Client: How can a nanobody grip helices where glycines, which offer no side chain, lie among greasy and charged residues? My target is a DUF6794 domain-containing protein.

Target: MSDEKNTKLPETVDEAVSQILDGMSADDKKSLKNTQKKDLIKFHFGWGMGIRNGFGLWNPDSPLLKSMGEVHPDDASGVIIEAVWKKLQEK

Starting nanobody: QVQLQESGGGLVQPGGSLRLSCAASGFTLSDYESRWYRQAPGEEREFVAFINQKSTLINYADSVKGRFTISRDNGKNTLYLQMNSLKPEDTAVYFCVANRPLSDPSWGQGTQVTVSS

Computed backbone of the complex, before any changes:
Amino acid sequence: MSDEKNTKLPETVDEAVSQILDGMSADDKKSLKNTQKKDLIKFHFGWGMGIRNGFGLWNPDSPLLKSMGEVHPDDASGVIIEAVWKKLQEK
Amino acid sequence: QVQLQESGGGLVQPGGSLRLSCAASGFTLSDYESRWYRQAPGEEREFVAFINQKSTLINYADSVKGRFTISRDNGKNTLYLQMNSLKPEDTAVYFCVANRPLSDPSWGQGTQVTVSS
């Protein structure tokens, strides 16, 4: 059995979005859905830091980071947060 | 009130092991993403390990991968860090960190780990 048990990092934004949504409570989803797009930046240092660390976005060789194009690692969590937000608008 | 309390730090020889605990009160830890950070004197805080709400995503800093294991016991509302094969470079104050999506993180006060002969 591998010491790195189910630790496979998502390699696409869609995979990351699915994992995030699967972990969010209904109340958190409702709050995010009701947040204006221009206000998503407020999550950069709190929630965004957790996303960067959880998905290894500080690693320049990350497939997930590369899938976003030439995005600076500090901005990568914003790409993911916006993608989650956009998914919640798709009722 | 949300609180995180670390314990389990101490003095250990190189090659030894320690298990850090982080007891959460005022919230249910399995609703939160959880992390360990560490800070050596004169250094910035360094990410160590991450575990998501469902324990389906786990990540480590390269410097500890293969030696440290993050885990959570939901029944005890407690986060753990098992540290094996400790090195002098692992000497630091270790912080437990938890955050809910959309919120700022909560930090514990830290527990000292010293790896020295």

Consultant: It has to match both shape and polarity. Every structure and outcome here is computed rather than measured. Numbering runs sequentially along each chain, not by antibody convention, and the parent sequence means the best design so far.

Client: Binder L57 in CDR2 touches target L9, G54 and F55. In CDR3, R100 bonds to target S25 and D28, and P101 meets target M24 and W47. With L57S/R100K/P101L, should we expect improvement?

Consultant: No, expect a large decline. The mutant has no reliable pose, so contacts cannot identify the culprit.

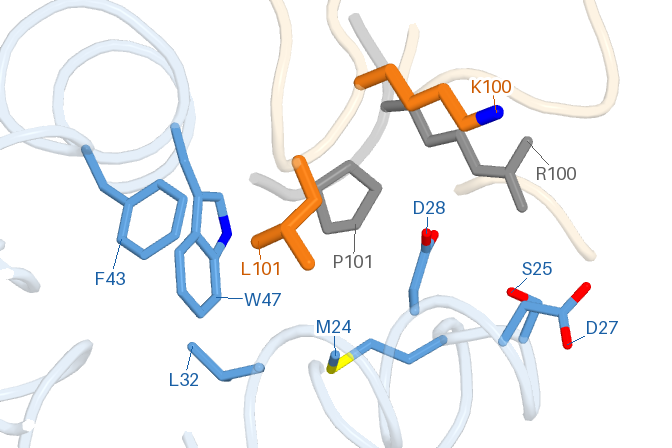
P101L and R100K near target M24, D28 and W47, with old side chains gray, new ones orange and target residues blue. Dashes in these pictures mark polar contacts in a single prediction; a bond that most other predictions lack is treated as absent in the text.

Client: Does L57F/P101I/D104P lose affinity? It revisits two of those positions and replaces CDR3's D104, which grazes target G46.

Consultant: Yes, predicted affinity falls. F57 and I101 reach more target residues, but P104 makes no lasting contact and binder L102 loses target W47. The bulkier residues may displace their neighbours.

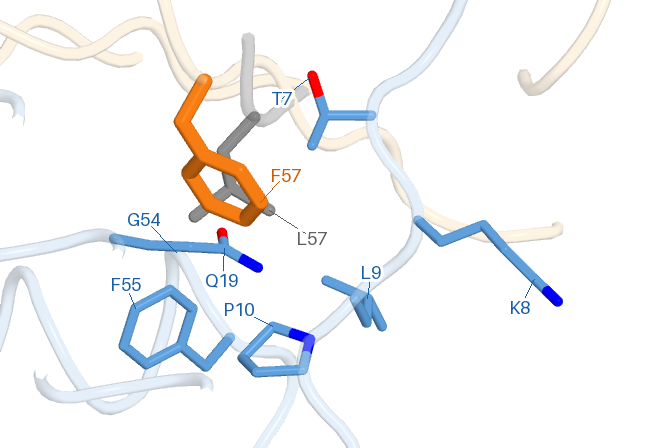
L57F near target L9, P10, Q19 and F55.

Client: CDR3's N99 brushes target G46 and W47. Does N99W make the binder less effective?

Consultant: Yes, it is predicted to be less effective. Tryptophan bonds to the target's G46 backbone and meets M49 and G50, while binder L57 loses target G54. Fitting the ring may cost more than it gains.

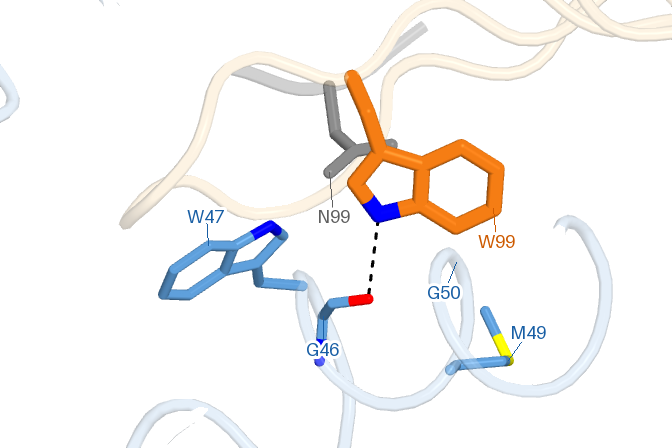
N99W near target G46, M49 and G50.

Client: CDR2's F50 lies against target G50, N53 and G54. Where does F50K stand relative to the parent sequence?

Consultant: Far behind in predicted binding, with no dependable pose. Glycines leave the helix backbone exposed, which probably suits a flat ring better than a flexible, charged chain.

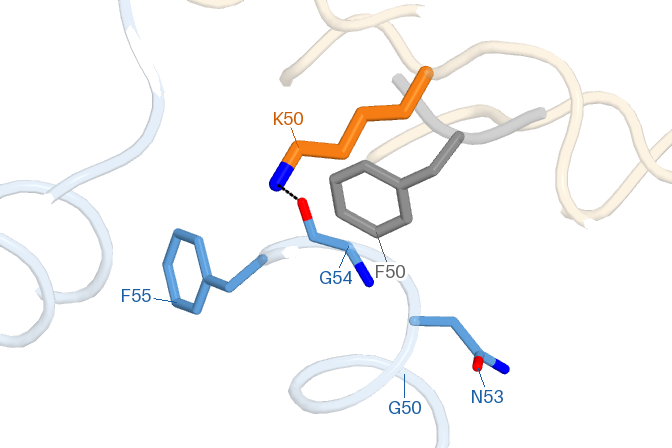
F50K near target G50, N53 and G54.

Client: CDR3's L102 nestles among target D28, S31, L32, F43 and W47. Briefly, what is the consequence of F50L/N99R/L102I?

Consultant: Decline, predicted to be steep. No convincing pose emerges, and the lost ring, added charge and altered branching cannot be separated.

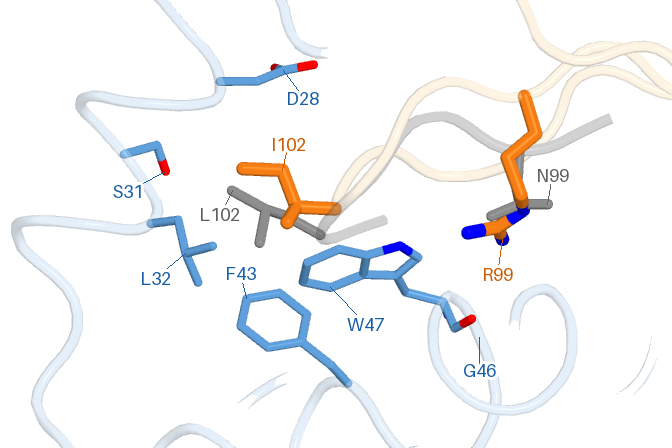
L102I and N99R near target L32, F43, G46 and W47.

Client: Should we expect improvement from F50Y/L57Y/R100W, which changes both CDR2 residues over target G54 and replaces the arginine paired with target D28?

Consultant: No, expect a large decline, with no trustworthy placement. Tryptophan cannot keep the salt bridge, though either tyrosine might also contribute.

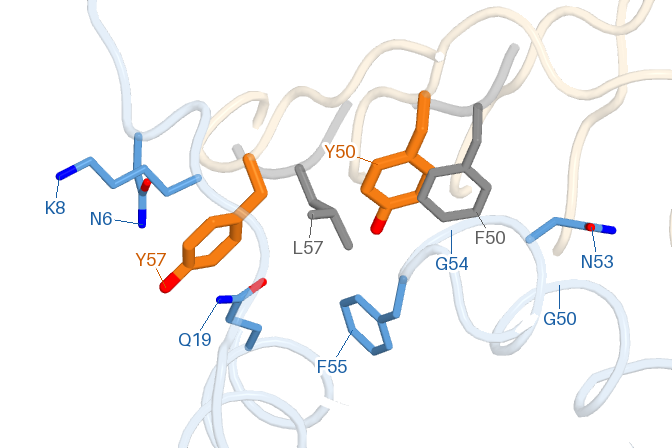
L57Y and F50Y near target Q19, G54 and F55.

Client: CDR1's E33 skims target W47 and G50, and CDR2's K54 bonds to the target's D22 backbone. Does E33M/F50E/K54N lose affinity?

Consultant: Yes, predicted affinity drops sharply, and the pose is unresolved. Charge at binder position 50 is again a suspect, but it is not isolated here.

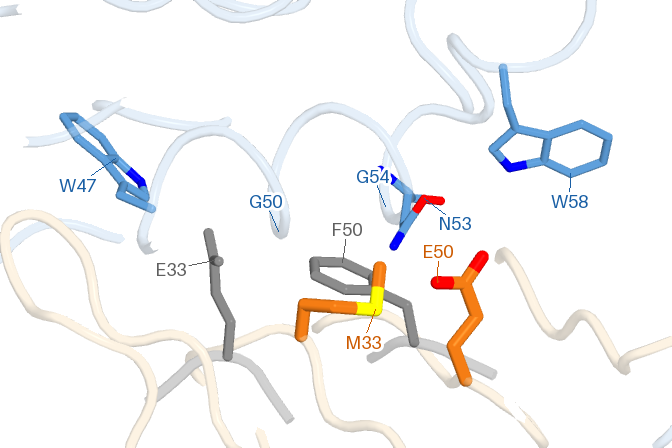
F50E and E33M near target W47, G50 and G54.

Client: In CDR2, I58 touches target T7, while N59 meets target L9 and G54 and bonds to the N53 backbone. Is F50Y/I58H/N59W less effective?

Consultant: Yes, weaker binding is expected. Y50 disengages, H58 only grazes target T7, and W59 keeps just target L9. Binder L57 also loses its contacts, suggesting that CDR2 sits poorly despite gains elsewhere.

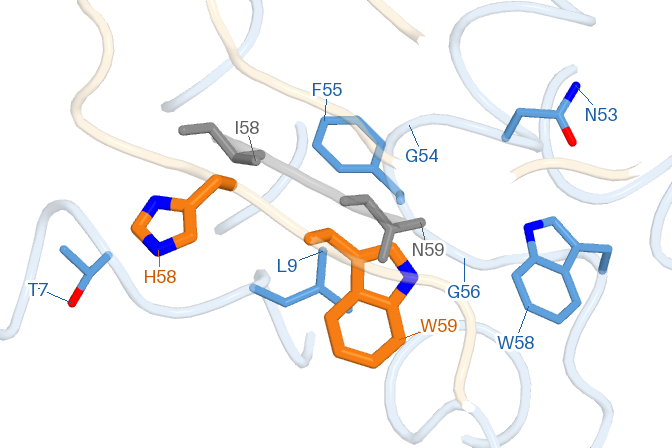
N59W and I58H near target T7, L9 and N53.

Client: CDR1's R35 lightly contacts target M49, G50 and N53. Where does R35I stand?

Consultant: Ahead in predicted binding, so it joins the parent sequence. I35 itself makes little contact, but binder Y37 and P105 now meet target M49, and binder N99 bonds to the target's G46 backbone. Removing a long, charged chain may let these neighbours settle closer.

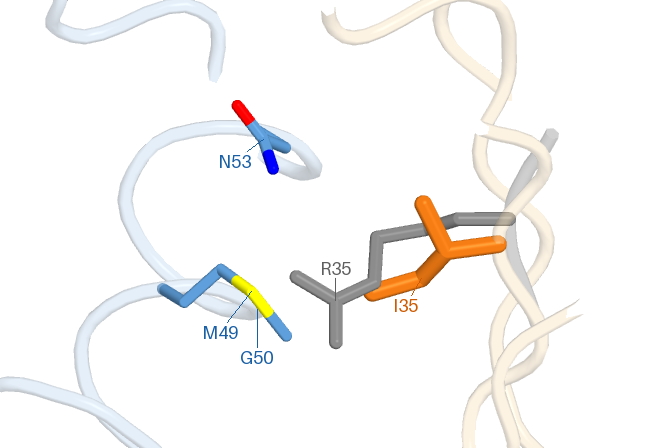
R35I near target M49, G50 and N53.

Client: Binder N59 still bonds to the target's N53 backbone. What does N59E bring?

Consultant: Decline, and a large one is predicted, with no credible pose. Glutamate's side chain cannot donate a hydrogen bond as asparagine's does, which may be the problem.

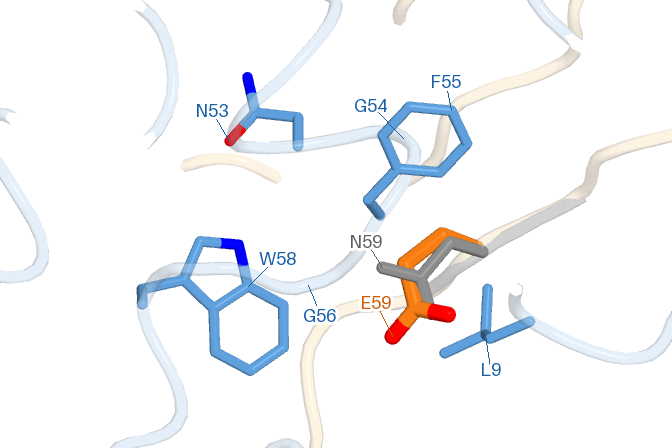
N59E, laid onto the earlier design's pose, near target L9, N53 and G54.

Client: Binder L102 sits by target L32, F43 and W47. Should L102M improve binding?

Consultant: No, expect no meaningful change, so leucine stays. Methionine keeps the same partners except target W47, suggesting that a flexible hydrophobic chain also fits.

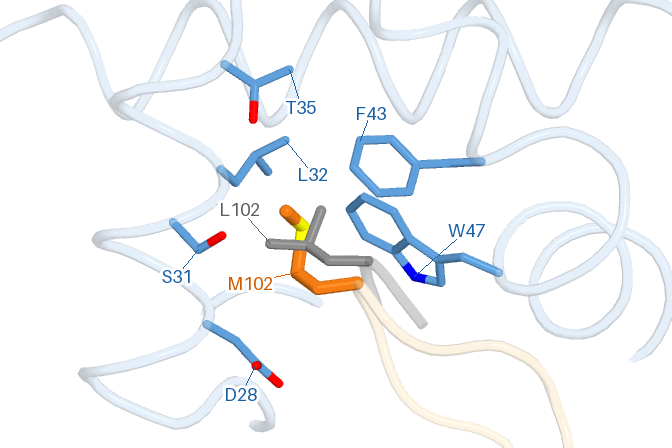
L102M near target L32, F43 and W47.

Client: Binder L57 now rests against target G54 and F55. Does L57I lose affinity?

Consultant: No, predicted affinity is preserved, though the edit is not kept. Isoleucine holds target F55 and exchanges G54 for Q19, apparently an even trade.

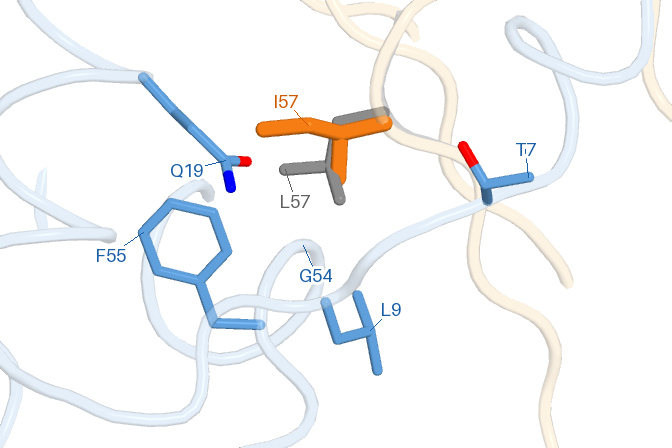
L57I near target Q19, G54 and F55.

Client: Binder F50 covers target G50, N53 and G54. Does F50Y alone make the binder less effective?

Consultant: No, it is modelled as about equally effective, and phenylalanine stays. Tyrosine touches only target G54, and binder F47 loses target W58. Keeping a ring may matter more than those individual contacts.

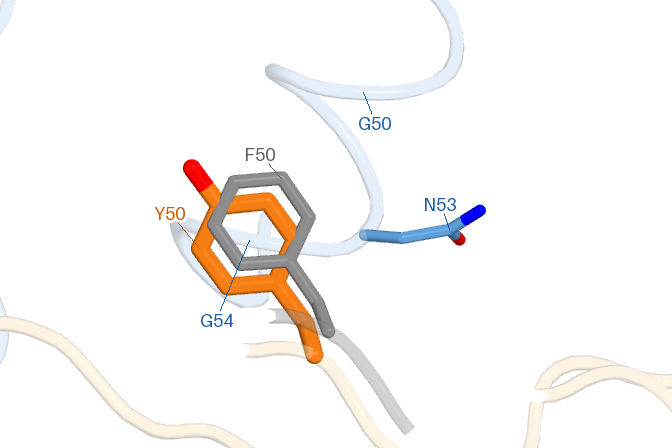
F50Y near target G50, N53 and G54.

Client: Where does F50Y/R100Y/L102Y stand? It also replaces the CDR3 arginine and leucine that contact target D28.

Consultant: Far behind the parent sequence in predicted binding. The pose shifts, Y100 lacks the bonds to target S25 and D28, and Y102 misses target S31, L32 and F43. Since F50Y alone is tolerated, the CDR3 edits are the likelier cause.

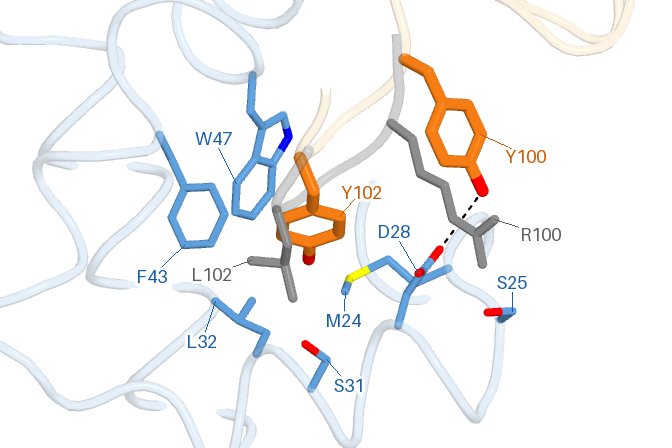
L102Y and R100Y near target S25, D28, F43 and W47.

Client: Binder N99 bonds to the target's G46 backbone. How would you sum up N99G?

Consultant: A predicted decline. Glycine makes no stable contact, so the lost bond or a floppier loop could be responsible.

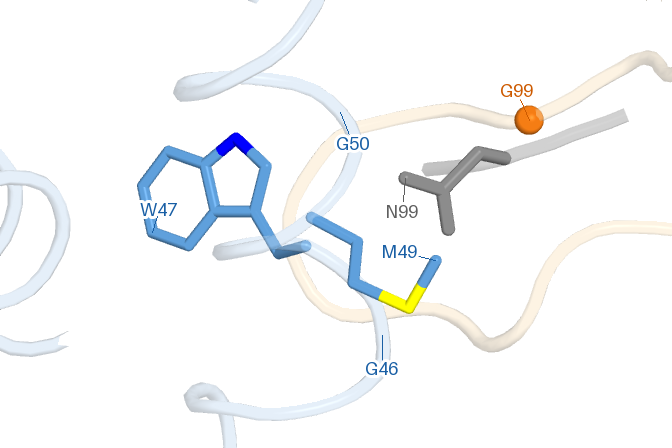
N99G near target G46 and W47.

Client: Binder P101 leans on target M24 and W47. Should we expect P101S to help?

Consultant: No, expect a decline. Serine keeps both partners and even bonds to target W47, but binder R100 loses its bond to target S25. Proline's rigidity probably helps to position the loop.

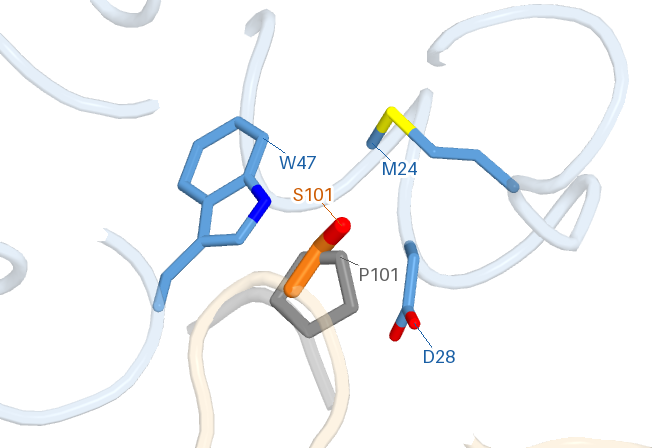
P101S near target M24, D28 and W47.

Client: Binder E33 now only skims target G50. Does E33W lose affinity?

Consultant: No, it gains predicted affinity and is carried forward. Tryptophan spreads across target W47, G50, I51 and F55, probably filling the space above the glycine with a ring suited to those greasy neighbours. Binder K54 gains a salt bridge to target D22, although binder F50 and N99 give up some contacts.

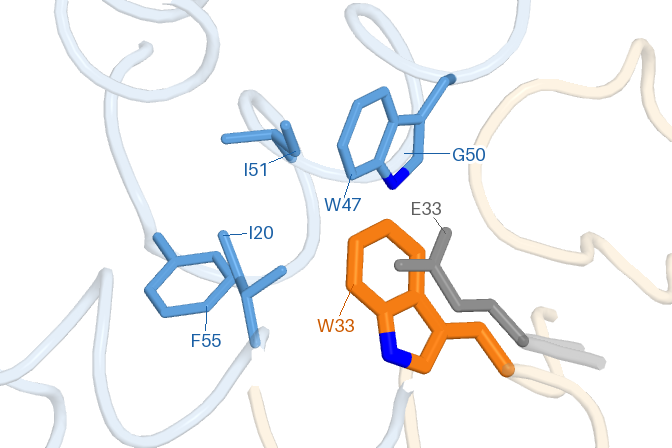
E33W near target W47, G50, I51 and F55.

Client: Binder L57 now touches target L9, P10, Q19 and F55. Binder N99 grazes target G46, W47 and G50, and binder L102 remains by target L32 and F43. Is L57I/N99Q/L102M less effective?

Consultant: No, it is predicted to be more effective, and all three edits stay. I57 keeps its partners except target L9, Q99 bonds to the target's G46 backbone, and M102 adds target M24. Glutamine's reach may help, but the other edits were neutral alone only before E33W, so none earns sole credit.

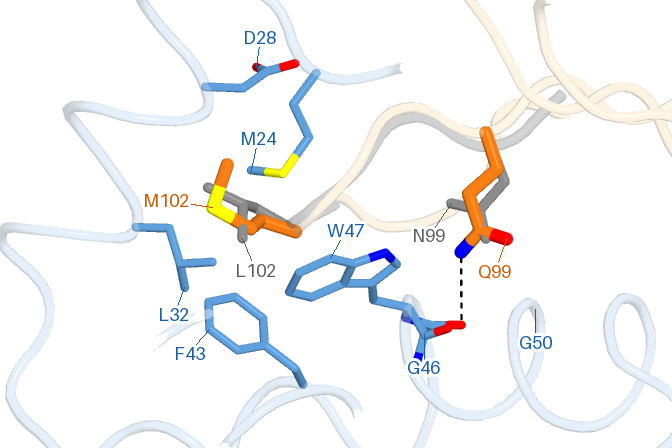
L102M and N99Q near target M24, F43, G46 and W47.

Client: Which design is best overall?

Consultant: The E33W/R35I/L57I/N99Q/L102M mutant, which has a confidently modelled interface and is predicted to bind far better than the start.

Its sequence: QVQLQESGGGLVQPGGSLRLSCAASGFTLSDYWSIWYRQAPGEEREFVAFINQKSTIINYADSVKGRFTISRDNGKNTLYLQMNSLKPEDTAVYFCVAQRPMSDPSWGQGTQVTVSS

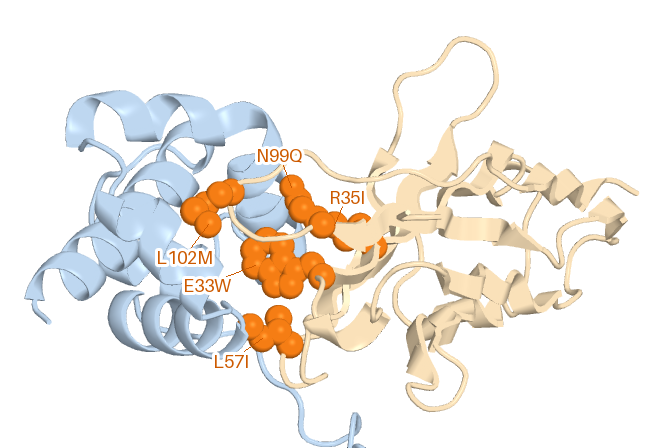
The final complex, with the target pale blue, the binder pale orange and side chains that differ from the start as orange spheres.

Client: What does this target want from a binder?

Consultant: The predictions favor covering its glycine-bearing helix with rings, tryptophan at binder position 33 and phenylalanine or tyrosine at 50, with isoleucine rather than arginine nearby at 35. They favor leucine or isoleucine at 57 against target F55, proline at 101, and leucine or methionine at 102 beside target L32 and F43.

For polar contacts, they favor asparagine at 59 and an amide at 99 to bond with the target's backbone, and the best designs retain arginine at 100 for target S25 and D28. They argue against charge at 50, glutamate at 59, glycine or tryptophan at 99, and serine at 101. Aromatics at 100 and 102 also look unfavorable, though that evidence comes only from combined edits.